Interviewer: The starting design is an 80-residue minibinder against a DUF86 domain-containing protein from Saprospirales.

Target: MDNKIKQSLFDIENSIETVGEFMKEVNSFDEYLKHKMLRRAIEREIEIIGEAMNRILRVYPDIKIPDARKIIATRNKIIHGYDEVDDVVIYVIATKHLKDLRDSISKL

Starting binder: SPMYEAAARFLLEIAYDVLKADYPPENALAVLIRLYERIMEVAEKDPDSPIVREDAAKLRQIVIDQYHYVQRLRALREGQ

Modelled complex:
């Protein structure tokens, strides 16, 4: 594994695990909507993941990480703060895309 | 507007990803309905875009198809 991106990959792994722990308390989208502080915590973790993915892409612009664009686009919306962060997009990222991302980075 | 067109396309792509995910059918329906609400908000902000309108129509059809799937599963369960 290239040492230039090793810390960024570690940050992604840690945040994916943290989201997984938070989502253990939620069994459906409707339940997710009821947990405002949980949603904020997950948004923060997705922001961390998107930033780490940006660091990786600056070193290796052509690296193949499925769904990276979706996660980065969502992080950008969080950081800019001028659009409401879409709770349904965050939910799908947390429950589907982060699982796929973890599988992808384990094969690097 | 390229901004609203990009937003609509992103929401539609998320909807396709929901169909690939391992959600219970009722949960998938709830997620898709919310995505449809969001793409309709985009369409209201860019009402003259045929691209946004087309993507919103595609997402609407995904919701309709999922609704019928859920209703079919409910009918089978009630028939037991």
């Amino acid at each position: 594994m290239d040492n230039k991106i090793k810390q960024s990959l570690f940050d992604i792994e840690n945040s994916i695990e943290t989201v997984g722990e938070f989502m253990k308390e939620v069994n459906s989208f409707d339940e997710y909507l009821k947990h405002k502080m949980l949603r904020r915590a997950i948004e923060r973790e997705i922001e961390i993941i998107g930033e780490a993915m940006n660091r990786i892409l600056r070193v290796y612009p052509d690296i193949k990480i499925p769904d990276a664009r979706k996660i980065i686009a969502t992080r950008n919306k969080i950081i800019h703060g001028y659009d409401e962060v879409d709770d349904v997009v965050i939910y799908v990222i947390a429950t589907k895309h982060l699982k796929d991302l973890r599988d992808s980075i384990s094969k690097l | 507007s390229p901004m609203y067109e990009a937003a609509a396309r992103f929401l539609l792509e998320i909807a396709y990803d929901v169909l690939k995910a391992d959600y219970p059918p009722e949960n998938a329906l709830a997620v898709l309905i919310r995505l449809y609400e969001r793409i309709m908000e985009v369409a209201e902000k860019d009402p003259d875009s045929p691209i946004v309108r087309e993507d919103a129509a595609k997402l609407r059809q995904i919701v309709i198809d999922q609704y019928h799937y859920v209703q079919r599963l409910r009918a089978l369960r009630e028939g037991q």

How does it sit?

Designer: Every structure and binding outcome here is a prediction from a modeled interface, not a measurement. Binder helix 1 lays F10, I14 and V18 across target K70, A73, V89 and V92, while binder E13 and D17 pair with target R69 and K70. Loop residue Y23 hydrogen-bonds to target T95. On helix 2, V31 and L35 cover target V88, and binder R34 and R38 reach the target's acidic D86/D87 patch.

Interviewer: What do the binder substitutions F10Q and E13Q do?

Designer: Computed binding goes down sharply, and no reliable pose emerges. Glutamines would remove both an aromatic contact and the salt bridge to target R69, so either could matter. The start remains the parent, the best design so far.

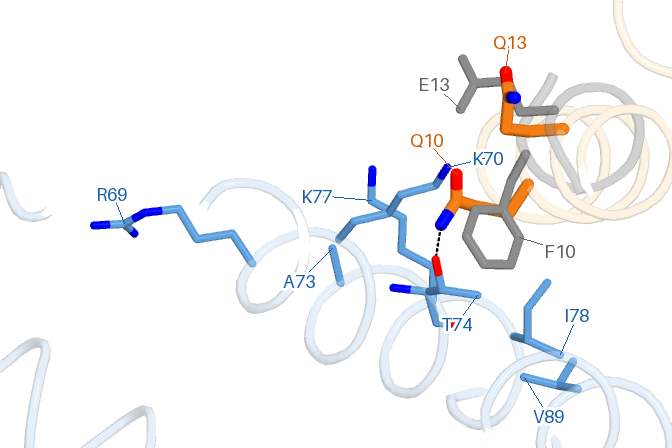
F10Q and E13Q near target R69, K70 and V89, with old side chains gray, new ones orange and target residues blue. In every panel, a dashed line is a polar contact in that particular model; the description keeps to bonds found in a majority of the models.

Interviewer: And R9E with V31I?

Designer: Computed binding goes up, and both carry forward. Isoleucine meets target F29, V88 and Y91 as valine does, and position 9 has no lasting contact. Binder E13 gains a salt bridge to target K70, but neither substitution can be singled out.

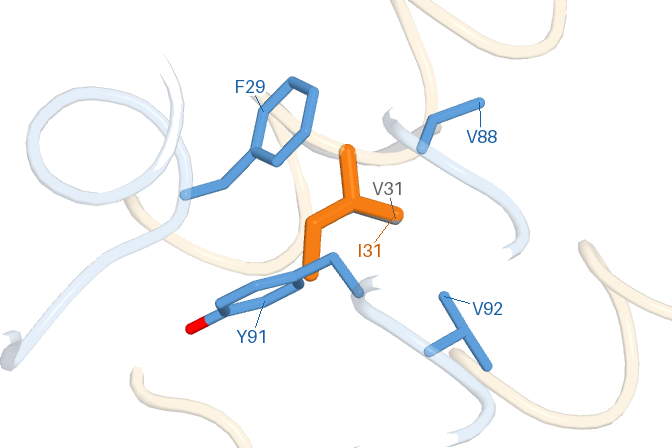
V31I beside target F29, V88 and Y91.

Interviewer: What about A6E and R38K?

Designer: Predicted binding goes up, making this the parent. Position 6 stays off the target, while K38 pairs only with target D86, where arginine also reaches E84 and D87. Those contacts don't explain the gain.

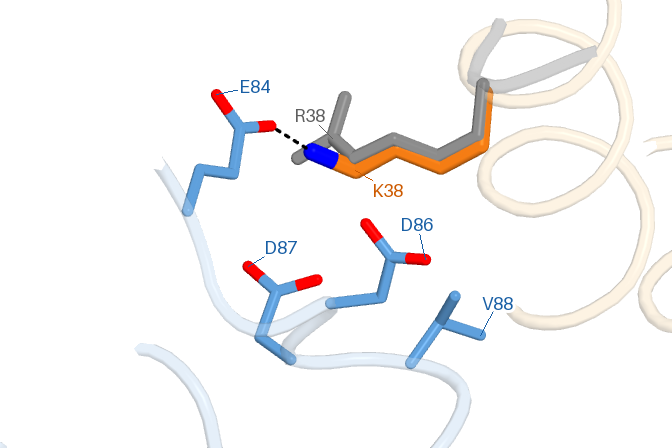
R38K near target E84, D86 and D87.

Interviewer: M3E, A7E and Y36G?

Designer: Computed binding goes up, so all three are kept. None of these helical positions holds the target before or after, and binder R34 loses its bridge to target D87. The cause is unclear.

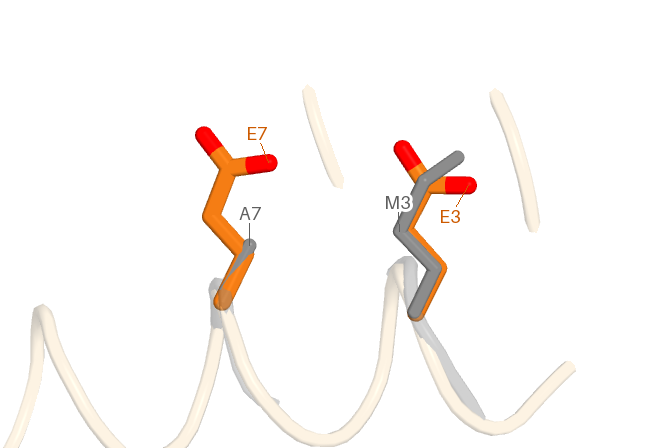
A7E and M3E, with no target residue close enough to draw.

Interviewer: How do I14N and I31K fare?

Designer: Predicted binding goes far down, without a dependable pose. In the parent, I14 touches target K70 and V92, and I31 covers target F29, V88 and Y91. Polar or charged replacements probably suit these largely nonpolar contacts poorly.

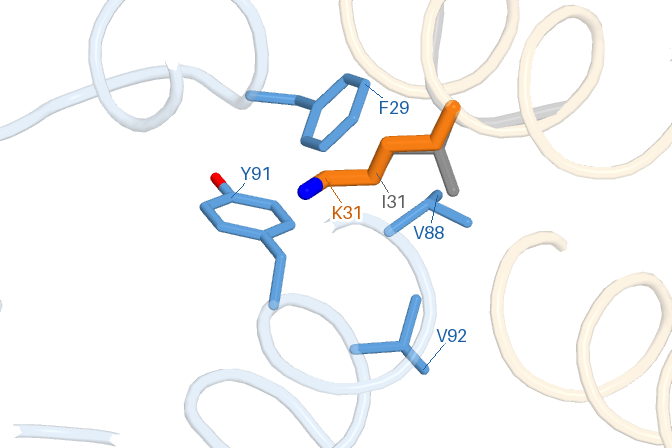
I31K laid onto the parent's pose, near target F29, V88 and Y91.

Interviewer: Take K20D, I31V, K38R and A57E together.

Designer: Computed binding holds about level, and the parent stays. Binder D20 adds a salt bridge to target K96 without evident net benefit. Positions 31 and 38 keep their partners, and 57, on helix 3, has none.

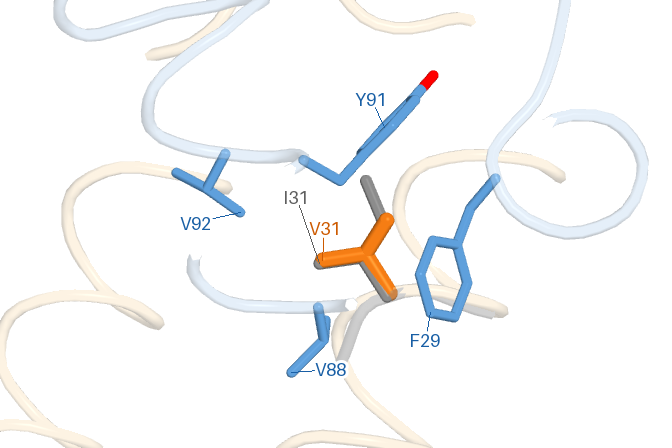
I31V against target F29, V88 and Y91.

Interviewer: And just I31V and K38R?

Designer: Predicted binding is essentially unchanged, as is the parent. V31 still covers the hydrophobic patch, and R38 pairs with target D86. Restoring both starting residues costs little, which cautions against crediting these positions for the earlier gains.

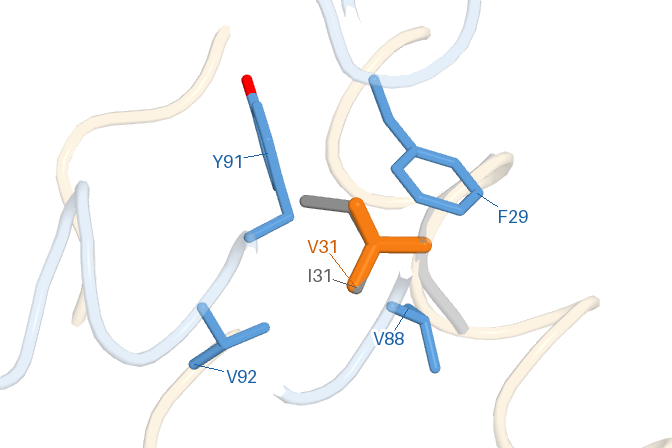
I31V with target F29, V88, Y91 and V92.

Interviewer: What happens with L11Q and I31M?

Designer: Computed binding goes down. Binder L11 only grazes target V89, whereas glutamine hydrogen-bonds to target D86. Methionine keeps isoleucine's partners. Meanwhile, binder K38 loses its bridge to target D86 and binder V18 leaves target V92, perhaps outweighing the new bond.

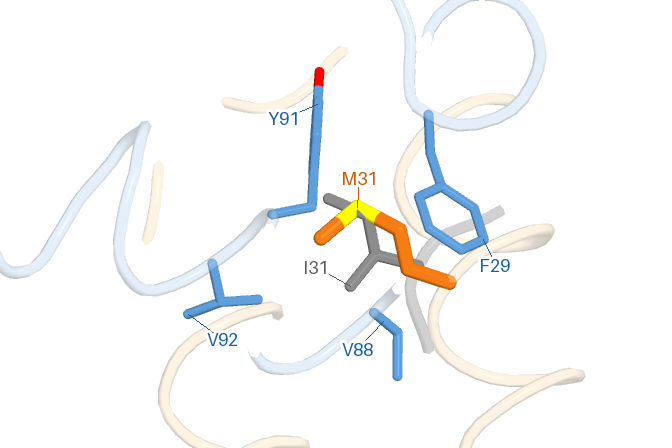
I31M beside target F29, V88 and Y91.

Interviewer: E13K, I14V and Y23H?

Designer: They send predicted binding steeply down. Binder K13 replaces a salt bridge to target K70 with a like charge, and the smaller V14 loses that lysine too. H23 keeps the hydrogen bond to target T95, so helix 1 seems the likelier cause.

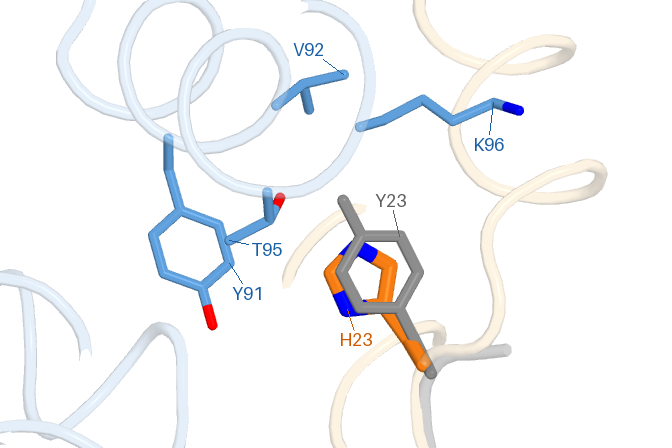
Y23H near target Y91 and T95.

Interviewer: How about V18I with R34L?

Designer: Computed binding goes down heavily, and the pose shifts. I18 still meets target V92, but L34 trades target F29 for E84, placing a nonpolar group beside an acid. Binder I14 and L35 lose target V92 and V88, suggesting disrupted central packing.

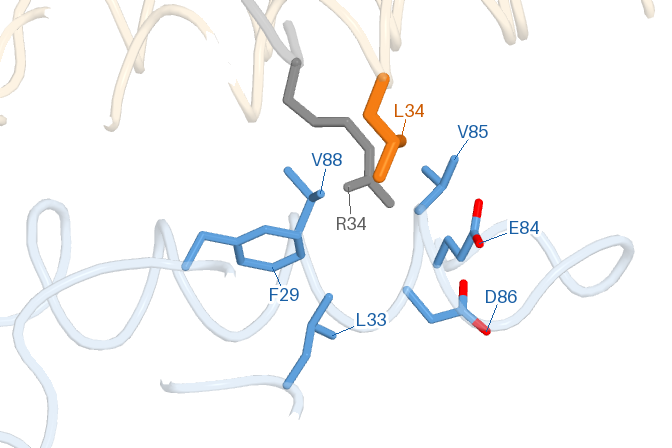
R34L among target F29, E84 and V88.

Interviewer: And F10Y with Y23F?

Designer: Predicted binding goes a long way down. Y10 adds a hydrogen bond to target T74, while F23 loses the one to target T95. Burying a hydroxyl at 10 may be costly, or removing one at 23; the pair can't separate them.

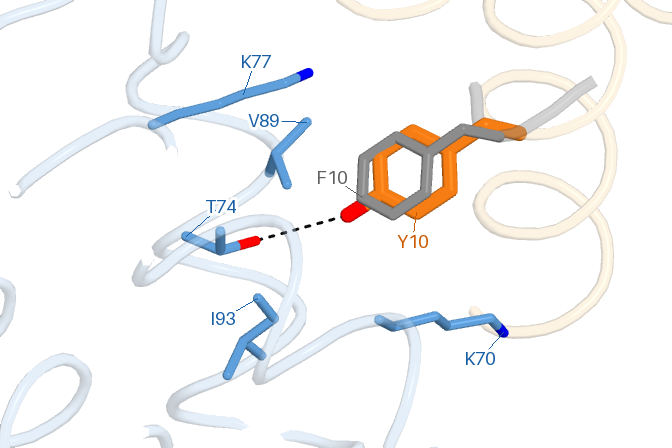
F10Y near target K70, T74 and V89.

Interviewer: What of E7R, Y16E, L35F and D65P?

Designer: Computed binding goes up, and all four enter the parent. Previously unengaged, position 7 now forms a salt bridge with target D86. F35 spans target V88, V89 and V92, where leucine reaches only V88. Matching charge and broader hydrophobic coverage are plausible reasons, since binder 16 and 65 stay off the target, but neither is isolated.

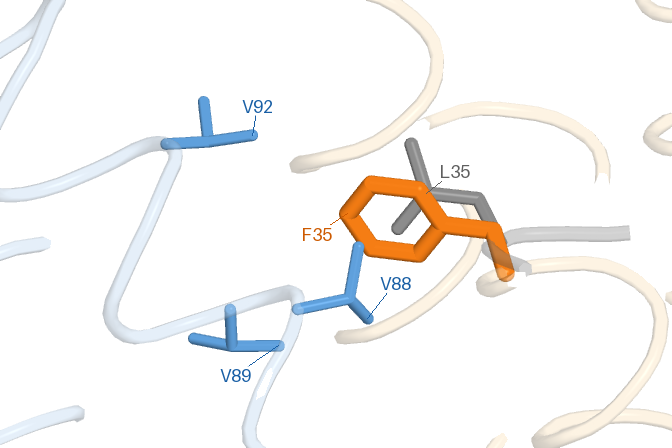
L35F against target V88, V89 and V92.

Interviewer: D17I and N27A?

Designer: Predicted binding goes down sharply, with the binder repositioned. I17 touches target V92 but gives up aspartate's bonds to target K70 and H97. A27 loses asparagine's hydrogen bonds to target Y91 and the F29 backbone. These polar links probably help align the helices.

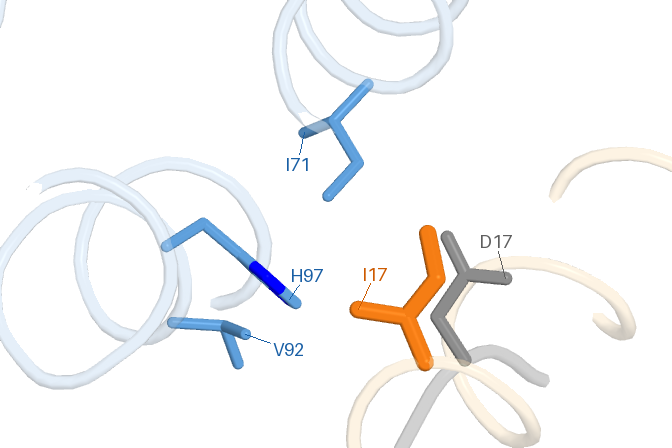
D17I with the old binder laid onto the new pose, near target I71, V92 and H97.

Interviewer: What do R7K and K38Y give?

Designer: Computed binding goes far down. K7 keeps the bridge to target D86 and adds D83, while Y38 leaves target D86 for D83 and V85. Binder D22 also loses its bridge to target K99. The rearrangement may cost more than it supplies.

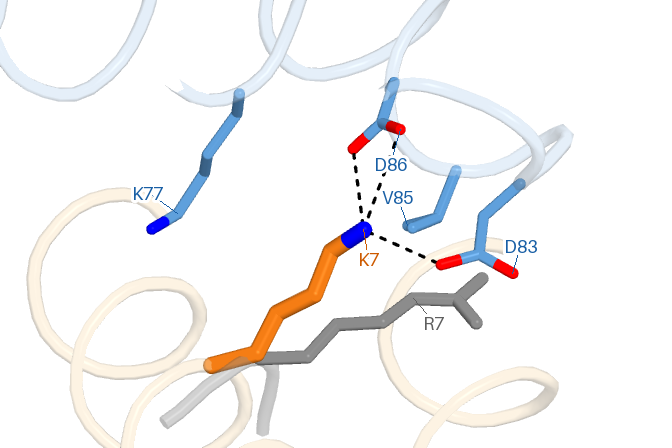
R7K near target D83 and D86.

Interviewer: Consider R7Y, F10W and R34N.

Designer: Predicted binding goes down. Tryptophan extends position 10's reach to target T74 and V89, and Y7 makes hydrogen bonds, but the arginines' salt bridges to target D86 and D87 disappear. Extra packing may not repay the lost charge pairing.

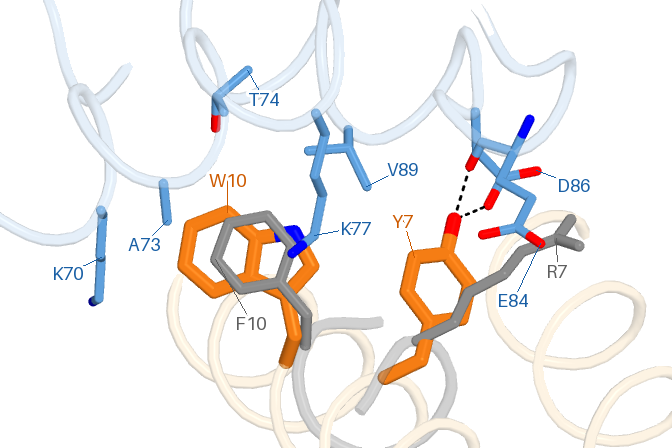
F10W and R7Y near target K70, K77 and D86.

Interviewer: I31V with I33T?

Designer: Computed binding barely moves, so the parent stands. Valine keeps target F29 and Y91, and binder 33 stays out of contact. Either branched side chain seems adequate at 31.

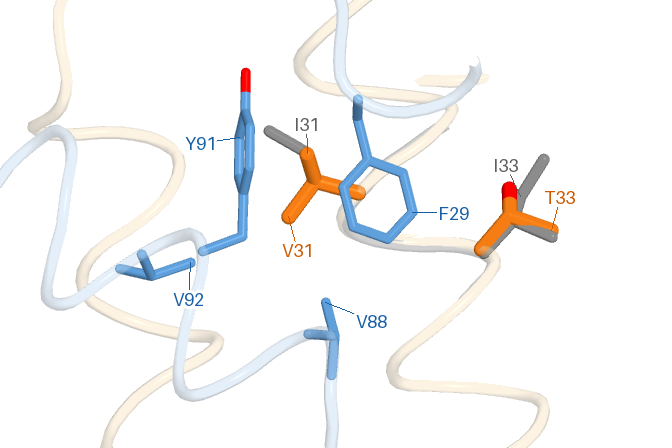
I31V and I33T, with target F29, V88 and Y91.

Interviewer: And N27K with R34H?

Designer: There is little change in predicted binding, and neither is kept. Binder K27 retains the bond to target Y91 and swaps the backbone of target F29 for that of target N27. H34 exchanges the bridge to target D87 for a hydrogen bond to target D30. The new polar links may compensate.

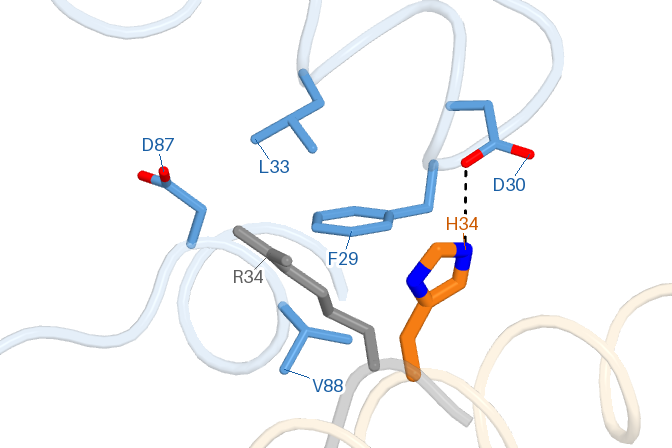
R34H near target F29, D30 and D87.

Interviewer: How do E13Y and D22G compare?

Designer: Computed binding goes down steeply. Y13 still lies against target K70 but loses the bridge to target R69, and G22 loses the one to target K99. Both remove acids facing basic residues, and glycine may also loosen the loop.

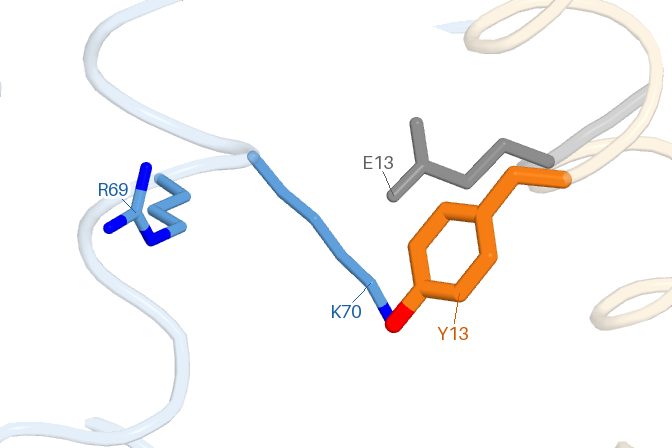
E13Y beside target R69 and K70.

Interviewer: A21V and Y23M?

Designer: Predicted binding goes far down, and the pose changes. V21 moves from target K96 to F29 and Y91, while M23 meets target F29 and loses tyrosine's bond to target T95. The original loop probably helps seat the binder.

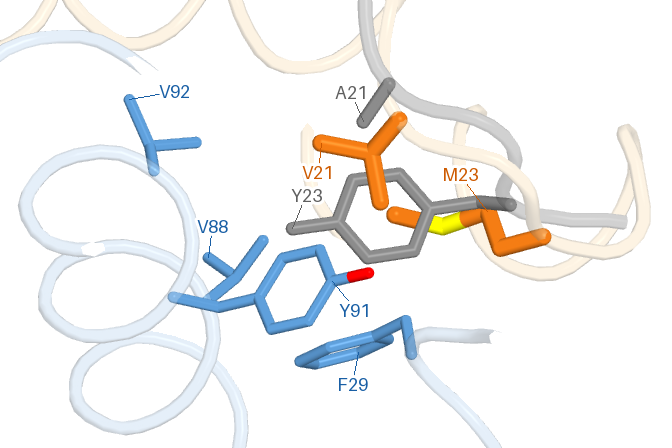
Y23M and A21V with the old binder laid onto the new pose, near target F29 and Y91.

Interviewer: Which design comes out best?

Designer: The one carrying M3E, A6E, A7R, R9E, Y16E, V31I, L35F, Y36G, R38K and D65P relative to the start. Its computed binding is far higher, and its interface is confidently predicted.

Final binder: SPEYEERAEFLLEIAEDVLKADYPPENALAILIRFGEKIMEVAEKDPDSPIVREDAAKLRQIVIPQYHYVQRLRALREGQ

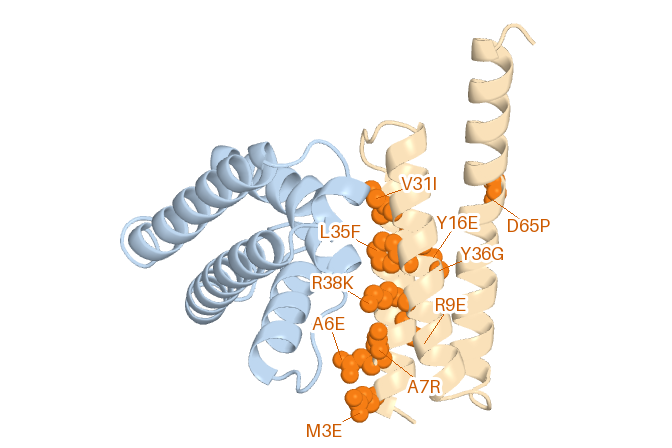
The final complex, with the target pale blue, the binder pale orange and changed side chains as orange spheres.

Interviewer: What does this target want from a binder?

Designer: The predictions favor a hydrophobic center: binder F10 and I14 along target K70, isoleucine or valine at 31 against target F29 and Y91, and F35 over the target's valines. Around it, they favor acids at binder 13, 17 and 22 facing target R69, K70 and K99, and positive side chains at 7, 34 and 38 near target D86 and D87. Binder Y23 and N27 supply hydrogen bonds, though lysine at 27 with histidine at 34 is tolerated.

They disfavor polar residues in the center, stripping the surrounding charges, and changes to loop positions 21 to 23. Because the substitutions come in groups, each single-position preference remains an inference.